User: The target is an HPt domain-containing protein, or possibly one domain of it: MSISGSSAGDGSANGVCLPASGDPEDEQQDDSRETVLDLSVLRELEEELGGSGVAHNFARDYISIWEKRFRYLERSVEDNDPDAAMDAALSLKNSALMVGATRLAKLAIEVQRLVKCGDLAGVQQLLPAVARAGALTVRELKLGYLPPDS

The starting design is a 70-residue minibinder: QSIKDAKLKNIKEAKKFMKKYFKENGISESIQRDFFELFGDDFMEAVSKDPSLFEKIAKVVKRRLKYLEQ

Co-folded model of the target and the binder:
């Protein structure tokens, strides 16, 4: 009740991870301006591998497992299982960084932070943005990196 | 003697080598699982023919994982 401390709560103690929903300013957490796919990551992989064939197959493999990885996260949140959600978030983050999906990686890092805070409701609110970033990553791999039908 | 047998041996040997490397570097089994799903049989075959490819890719993976841990 009687508080005479000089600190006014400027110390970042912890607290709410998310602002109120529905506000345009608050809705920019997913940072849709972040680059979707950084192709230099795949080009570096091609240089290390001495060709493009294996790197193309790596990109195709990413495309084929993307939905499974997203559904794993989605299910872990639906099941209210923070251990599974952390594992799913790490899986999304690691694979996004390996393929150069920078926007998705940033979102996966935010998901990981929310899970550590115990805020699975916040993770659920991010799922549409995660899904959109992953779909855009897949589209850019198909249209901007891989040949049209090979 | 068959090309198919060589490919199978190469893939198995590459996976064992890479799992050992990841284990020595403290990389969790879940991350290893994600890596092997992303790098399919074509990559494993390439690594078995040229193990220096794995060392180069492993450096990239380790650097990215270290960055994420920060």
């Amino acid at each position: 009740m009687s508080i005479s401390g000089s600190s006014a709560g400027d110390g970042s103690a912890n607290g709410v991870c998310l602002p109120a929903s529905g506000d345009p300013e608050d809705e920019q957490q997913d940072d849709s301006r972040e680059t979707v796919l950084d192709l230099s990551v795949l080009r570096e992989l091609e240089e290390e591998l001495g060709g493009s064939g294996v790197a193309h197959n790596f990109a195709r493999d990413y495309i084929s497992i993307w939905e499974k990885r997203f559904r794993y996260l989605e299910r872990s949140v639906e099941d209210n299982d923070p251990d599974a959600a952390m594992d799913a978030a790490l899986s999304l983050k690691n694979s996004a960084l390996m393929v150069g999906a920078t926007r998705l990686a940033k979102l996966a890092i935010e998901v990981q932070r929310l899970v550590k805070c115990g805020d699975l409701a916040g993770v659920q609110q991010l799922l549409p943005a995660v899904a959109r970033a992953g779909a855009l990553t897949v589209r850019e791999l198909k249209l901007g990196y891989l040949p049209p039908d090979s | 003697q068959s090309i198919k047998d060589a490919k199978l041996k190469n893939i198995k040997e590459a996976k064992k080598f890479m799992k050992k490397y990841f284990k020595e570097n403290g990389i969790s089994e879940s991350i290893q699982r994600d890596f092997f799903e992303l790098f399919g049989d074509d990559f494993m075959e390439a690594v078995s023919k040229d193990p220096s490819l794995f060392e180069k890719i492993a450096k990239v993976v380790k650097r990215r994982l270290k960055y994420l841990e920060q």

Where do they meet?

Reply: On a helical face of the target. The binder's Leu38, Phe39, Phe43 and Ile57 cover a hydrophobic stretch that includes target Leu45, Leu49, Phe58 and Tyr62. Around it, binder Asp34 and Glu37 pair with target Arg69, and binder Arg64 with target Glu44. All structures and binding effects here are model predictions, so experiments might show something different.

User: Take the binder mutant D34Q+L38H+L53F. Asp34 engages target Arg69 and Ser91, Leu38 rests against Phe58, Tyr62, Ile65 and Ser95, and Leu53 touches Leu49. How does it fare?

Reply: It is a far poorer predicted binder than the start, which remains the incumbent, the best design so far. No reliable docking arrangement emerges. A polar histidine may suit the hydrophobic patch badly, but the substitutions cannot be judged separately.

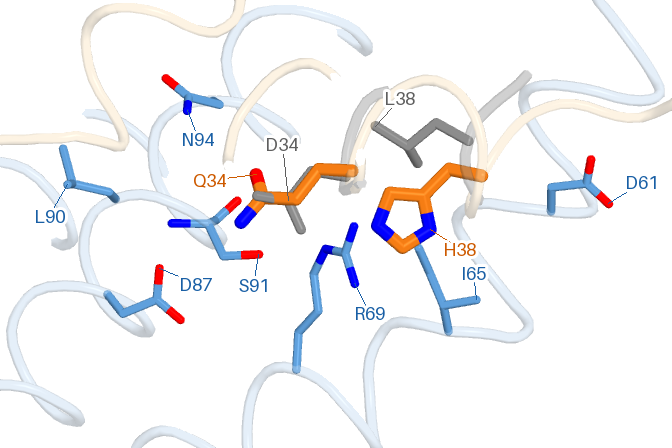
L38H and D34Q, overlaid on the earlier design's pose near target Ile65, Arg69 and Ser91, with old side chains gray, new ones orange and target residues blue. The close-ups each come from a single predicted structure, whose polar contacts are dashed; some don't hold up in repeat predictions, and the text doesn't count them.

User: What about M44L? The binder's Met44, in helix 3, makes no lasting contact with the target.

Reply: It underperforms in silico. Leucine makes no lasting contact either, so the interface offers no explanation.

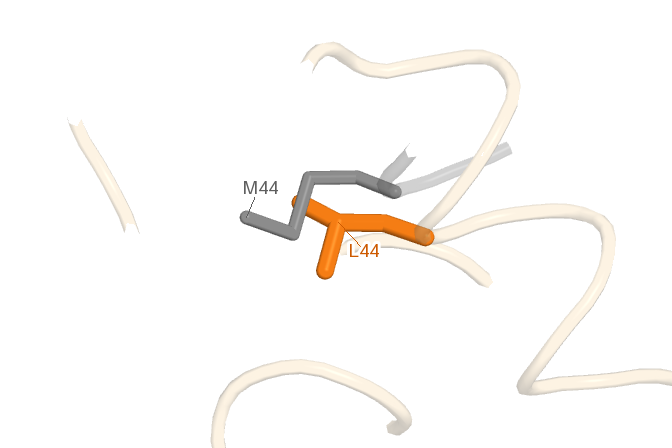
M44L, with no target residue near enough to draw.

User: G40K changes a loop glycine that only grazes target Asp61. What happens?

Reply: The mutant is a poorer predicted binder, even though the lysine now lies against Asp61. The loop may need backbone angles that glycine adopts more easily than other residues.

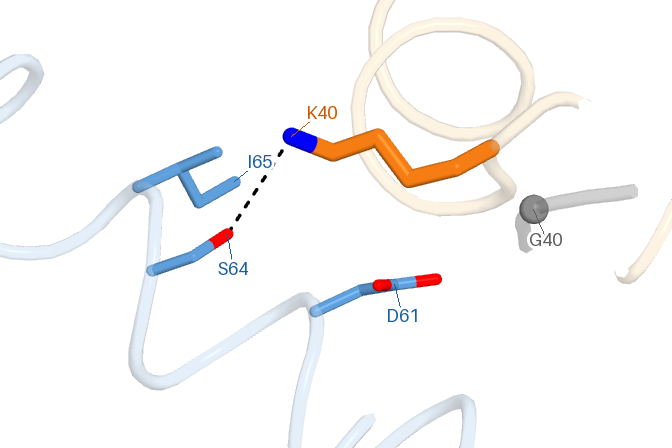
G40K beside target Asp61, Ser64 and Ile65.

User: And F35S? Phe35, in helix 2, just brushes target Met98.

Reply: This one underperforms in silico, and its placement on the target is uncertain. With so little direct contact to lose, the ring may matter mainly for supporting the binder's own fold.

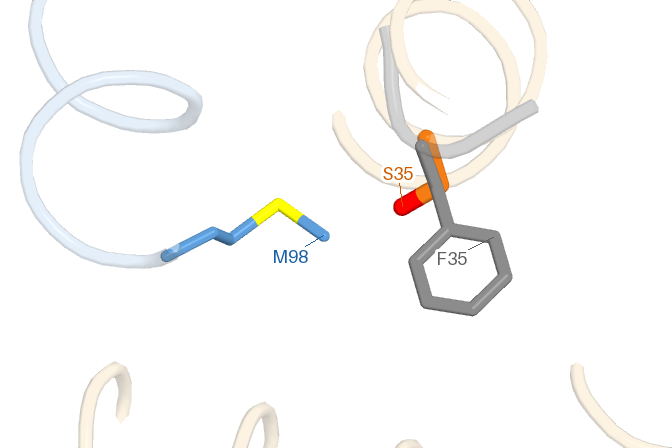
F35S near target Met98.

User: Ile57, in helix 4, sits against target Leu45, Glu48 and Leu49. What does I57T do?

Reply: It gives a better predicted binder and becomes the incumbent. Threonine keeps only the Leu45 contact, but binder Lys56 now reaches target Leu49, and binder Lys59 forms a salt bridge with Glu48. A smaller, more polar side chain may let the helix settle more comfortably beside that acid.

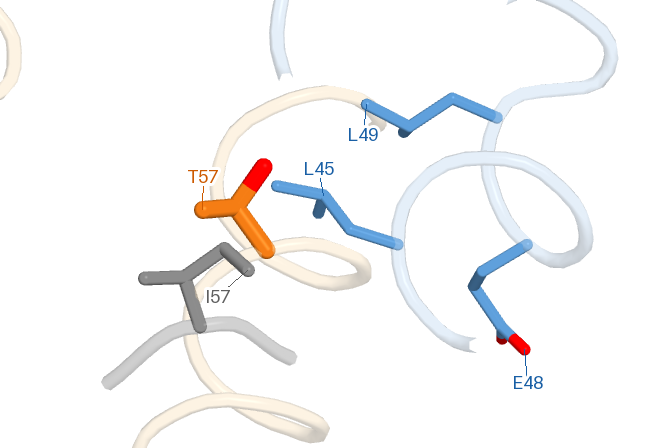
I57T with target Leu45, Glu48 and Leu49.

User: In that design, Leu53 touches target Leu49 and Val54. How does L53Y compare?

Reply: It underperforms the incumbent in silico. Tyrosine stays on Leu49 and hydrogen-bonds to its backbone, but loses Val54. An aromatic ring may fit this corner badly, which would also be consistent with the earlier mutant containing L53F.

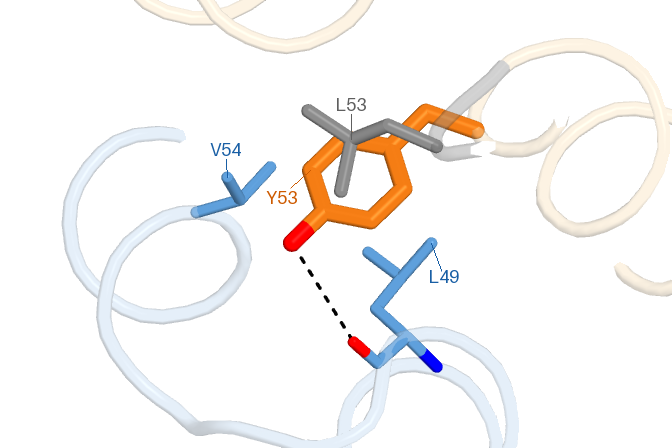
L53Y beside target Leu49 and Val54.

User: Asp34 has a salt bridge to target Arg69 and hydrogen bonds to Ser91 and Asn94. What about D34S?

Reply: Predicted binding is about the same, and the incumbent stays. Serine only rests against Asn94, and binder Leu38 loses touch with target Ile65. The aspartate's polar bonds may add little overall, perhaps because they replace equally good bonds to water.

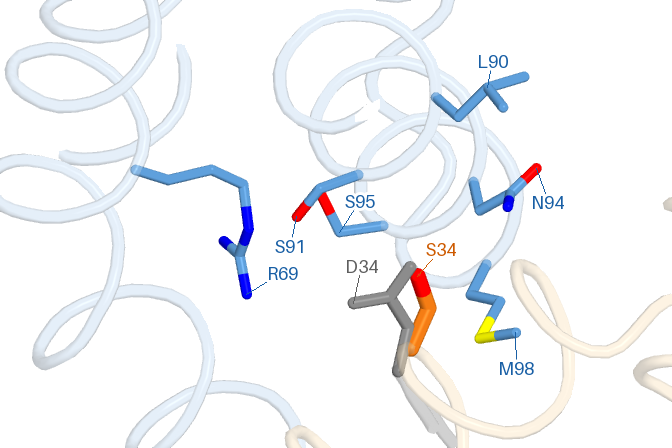
D34S among target Arg69, Ser91 and Asn94.

User: Consider F35Q+R64K+L68I. Phe35 skims target Met98, Arg64 hydrogen-bonds to Ser40 and leans on Val41, and Leu68 touches Leu97.

Reply: The mutant underperforms by a wide margin in silico, with no dependable pose. Losing the Phe35 ring is a plausible cause, given F35S, though the other substitutions could contribute.

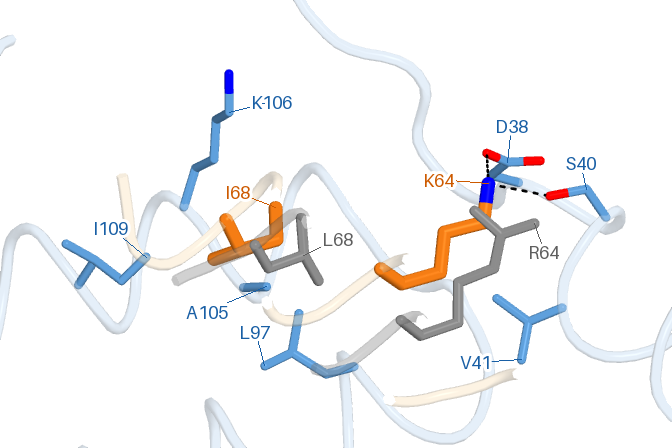
R64K and L68I near target Ser40, Val41 and Leu97.

User: Lys56, in helix 4, lies along target Glu48 and Leu49. What comes of K56D?

Reply: A much poorer predicted binder. Aspartate puts a negative charge next to Glu48, and binder Lys59 loses its salt bridge to that residue. Repulsion is the likely cause.

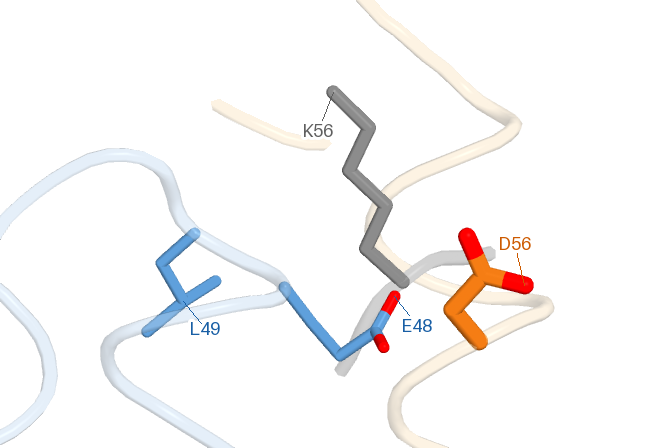
K56D next to target Glu48 and Leu49.

User: Leu38 nestles among target Phe58, Tyr62, Ile65, Ser95 and Met98. How does L38V do?

Reply: In silico, it underperforms. Valine retains only Phe58 and Ser95. It is shorter and branches right beside the backbone, so it probably cannot fill the pocket as leucine does.

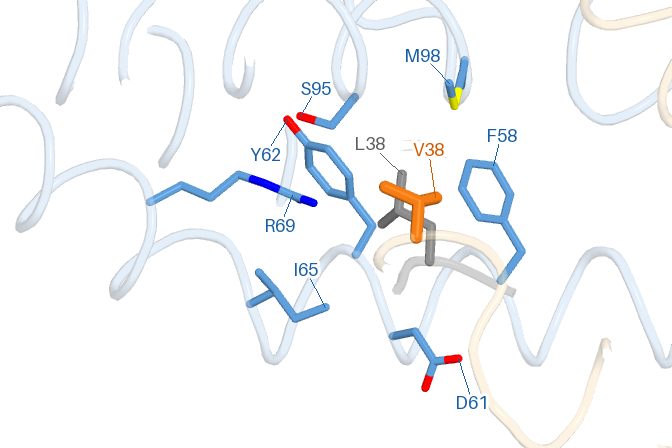
L38V among target Phe58, Tyr62, Ile65, Ser95 and Met98.

User: What about K56E, replacing the lysine that lies on target Glu48 and Leu49?

Reply: It is a far poorer predicted binder, and the complex has no trustworthy arrangement. Both acids fare badly here, which points to charge more than side-chain length.

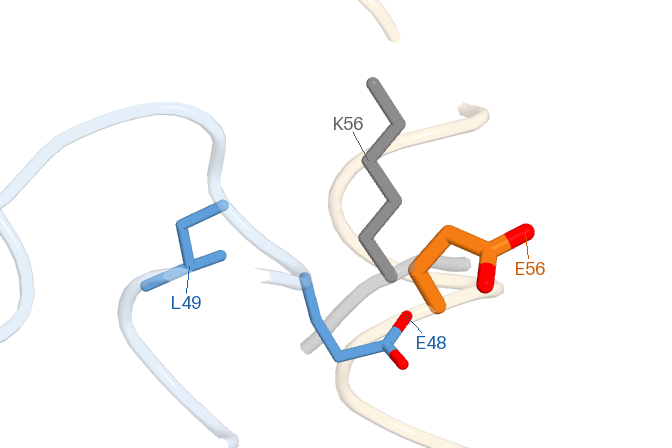
K56E near target Glu48 and Leu49.

User: Take E37D+R63T+R64K. Glu37 pairs with target Lys68 and Arg69, Arg63 pairs with Glu44, and Arg64 contacts Ser40 and Val41.

Reply: It performs on a par with the incumbent in silico and is not kept. Asp37 holds only Arg69, Thr63 has no stable contact, and Lys64 rests on Val41 and Leu97. The lost salt bridges seem dispensable, unless the substitutions offset each other. R64K also looks less likely to explain the earlier drop with F35Q+R64K+L68I.

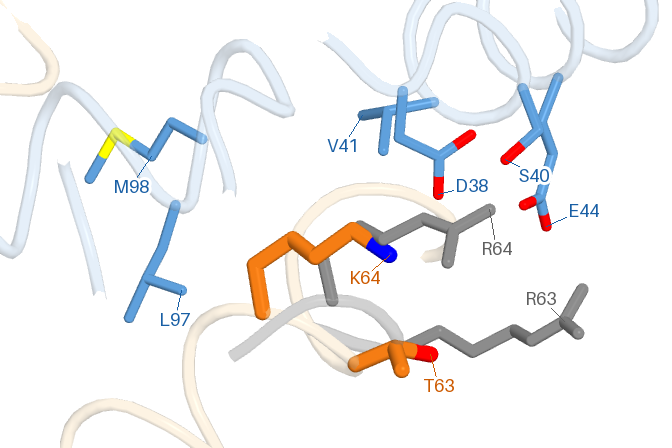
R64K and R63T near target Val41, Glu44 and Leu97.

User: Val60, in helix 4, touches target Glu44, Leu45 and Glu48. What does V60Q bring?

Reply: It outperforms in silico and joins I57T in the new incumbent. Glutamine hydrogen-bonds to Glu44. Binder Leu38, Phe39 and Asp42 gain contacts with target Asp61, Leu45 and Val54 respectively, while Lys56 leaves Leu49 and Lys59 leaves Glu48. A neutral hydrogen-bond donor probably suits this acidic edge better than valine, though the wider shift may matter too.

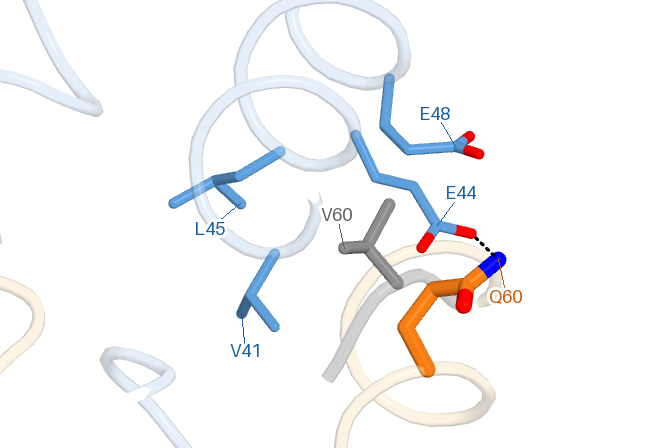
V60Q with target Glu44, Leu45 and Glu48.

User: Leu38 now contacts target Phe58, Asp61, Tyr62, Ile65 and Ser95. How about L38I?

Reply: That is a much poorer predicted binder. Isoleucine keeps Phe58 and Ser95 and touches Arg69, but loses Asp61, Tyr62 and Ile65, the last of which binder Glu37 picks up. Isoleucine matches leucine in size but branches like valine, so shape appears to be what this pocket selects.

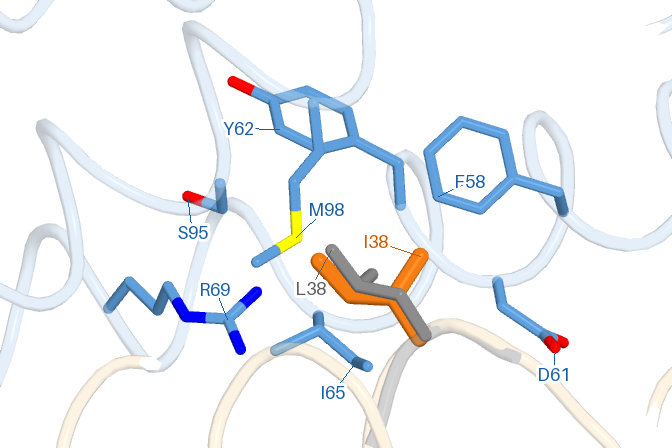
L38I among target Phe58, Tyr62, Ile65, Arg69 and Ser95.

User: Consider I31V+L53A+L68Y. Ile31 grazes target Asn94 and Met98, Leu53 touches Leu49, and Leu68 rests on Leu97 and Ile109.

Reply: The mutant is a better predicted binder, and all three substitutions pass into the incumbent. Val31 settles on Asn94, Ala53 hardly reaches Glu48 and Leu49, and Tyr68 spreads across Leu97, Thr102, Lys106 and Ile109. Binder Ser30 gains target Leu90, Glu37 gains Ile65, and Thr57 hydrogen-bonds to Glu48, while Arg63 loses its salt bridge to Glu44. The tyrosine's broader coverage is a plausible reason, but no mutant isolates it.

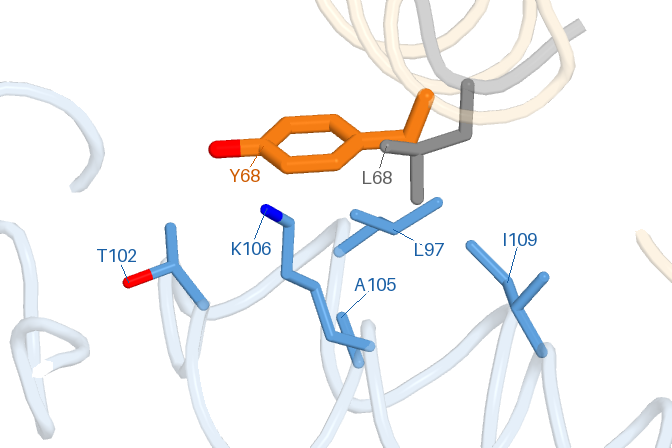
L68Y with target Leu97, Thr102, Lys106 and Ile109.

User: Lys56 now touches only target Glu48. What does K56R change?

Reply: Predicted binding is essentially unchanged, so lysine stays. Arginine also lies along Glu48 and adds a hydrogen bond to its backbone. Either positive side chain seems to serve beside this acid.

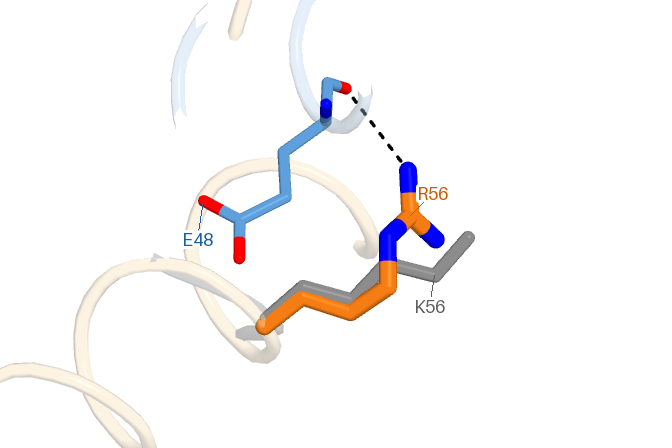
K56R beside target Glu48.

User: And K16A? Lys16, in helix 1, has no persistent contact with the target.

Reply: It comes out level in silico and is not adopted. Alanine makes no persistent contact either, as expected away from the interface. Binder Ser30 loses target Leu90, at no evident cost.

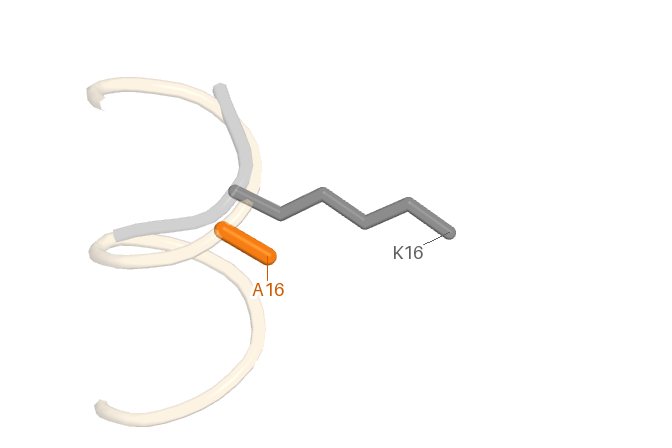
K16A, with no target residue close enough to show.

User: Glu37 rests on target Ile65 and forms a salt bridge with Arg69. How does E37D fare alone?

Reply: It is an equally good predicted binder, near enough, and the incumbent stands. The shorter acid keeps Arg69 but loses Ile65, and binder Ser30 again parts from target Leu90. Either acid appears adequate here.

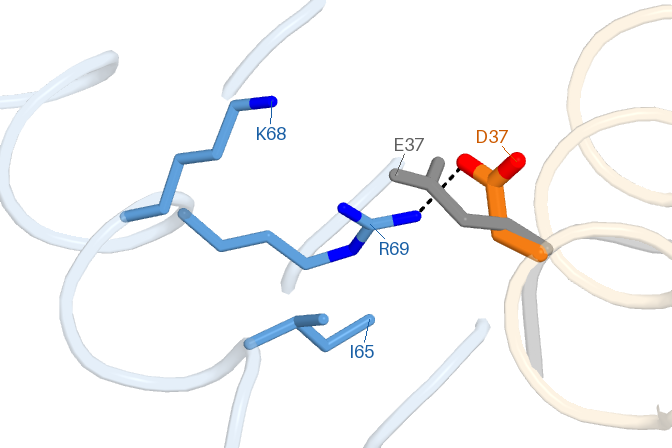
E37D near target Ile65, Lys68 and Arg69.

User: Which design is best overall?

Reply: The one carrying I31V+L53A+I57T+V60Q+L68Y, a far better predicted binder than the start, with a confidently modelled interface: QSIKDAKLKNIKEAKKFMKKYFKENGISESVQRDFFELFGDDFMEAVSKDPSAFEKTAKQVKRRLKYYEQ

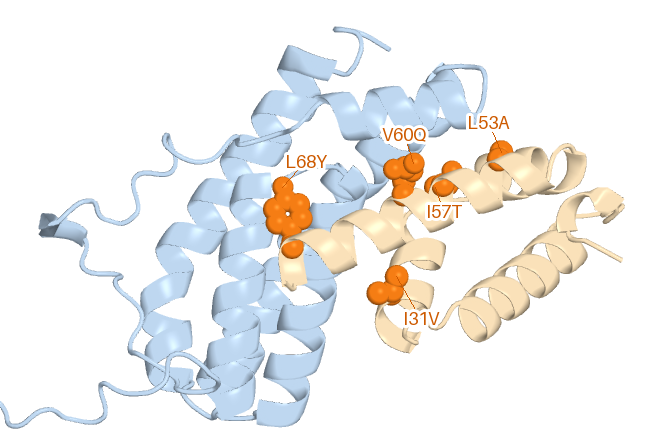
The final complex, with the target pale blue, the binder pale orange and side chains that differ from the start as orange spheres.

User: So what does this target want from a binder?

Reply: The predictions favor leucine at binder position 38, against target Phe58 and Tyr62, over valine or isoleucine. Binder Phe39 and Phe43 extend that hydrophobic contact to target Leu45, Leu49 and Val54, though neither is varied. Phe35, Gly40 and Met44 are best retained, possibly for structural reasons.

Along the target's acidic edge at Glu44 and Glu48, they favor lysine or arginine at binder position 56, threonine at 57 and glutamine at 60, although Gln60 shows no steady contact in the final model. Tyrosine at 68, covering target Leu97 and Ile109, is favored only as part of a set with Val31 and Ala53. Near target Arg69 there is latitude: binder position 37 takes either acid, and 34 tolerates serine.

The modelled results argue against an aromatic ring at binder position 53 and a small polar residue at 35, and most strongly against isoleucine at 38 or a negative charge at 56.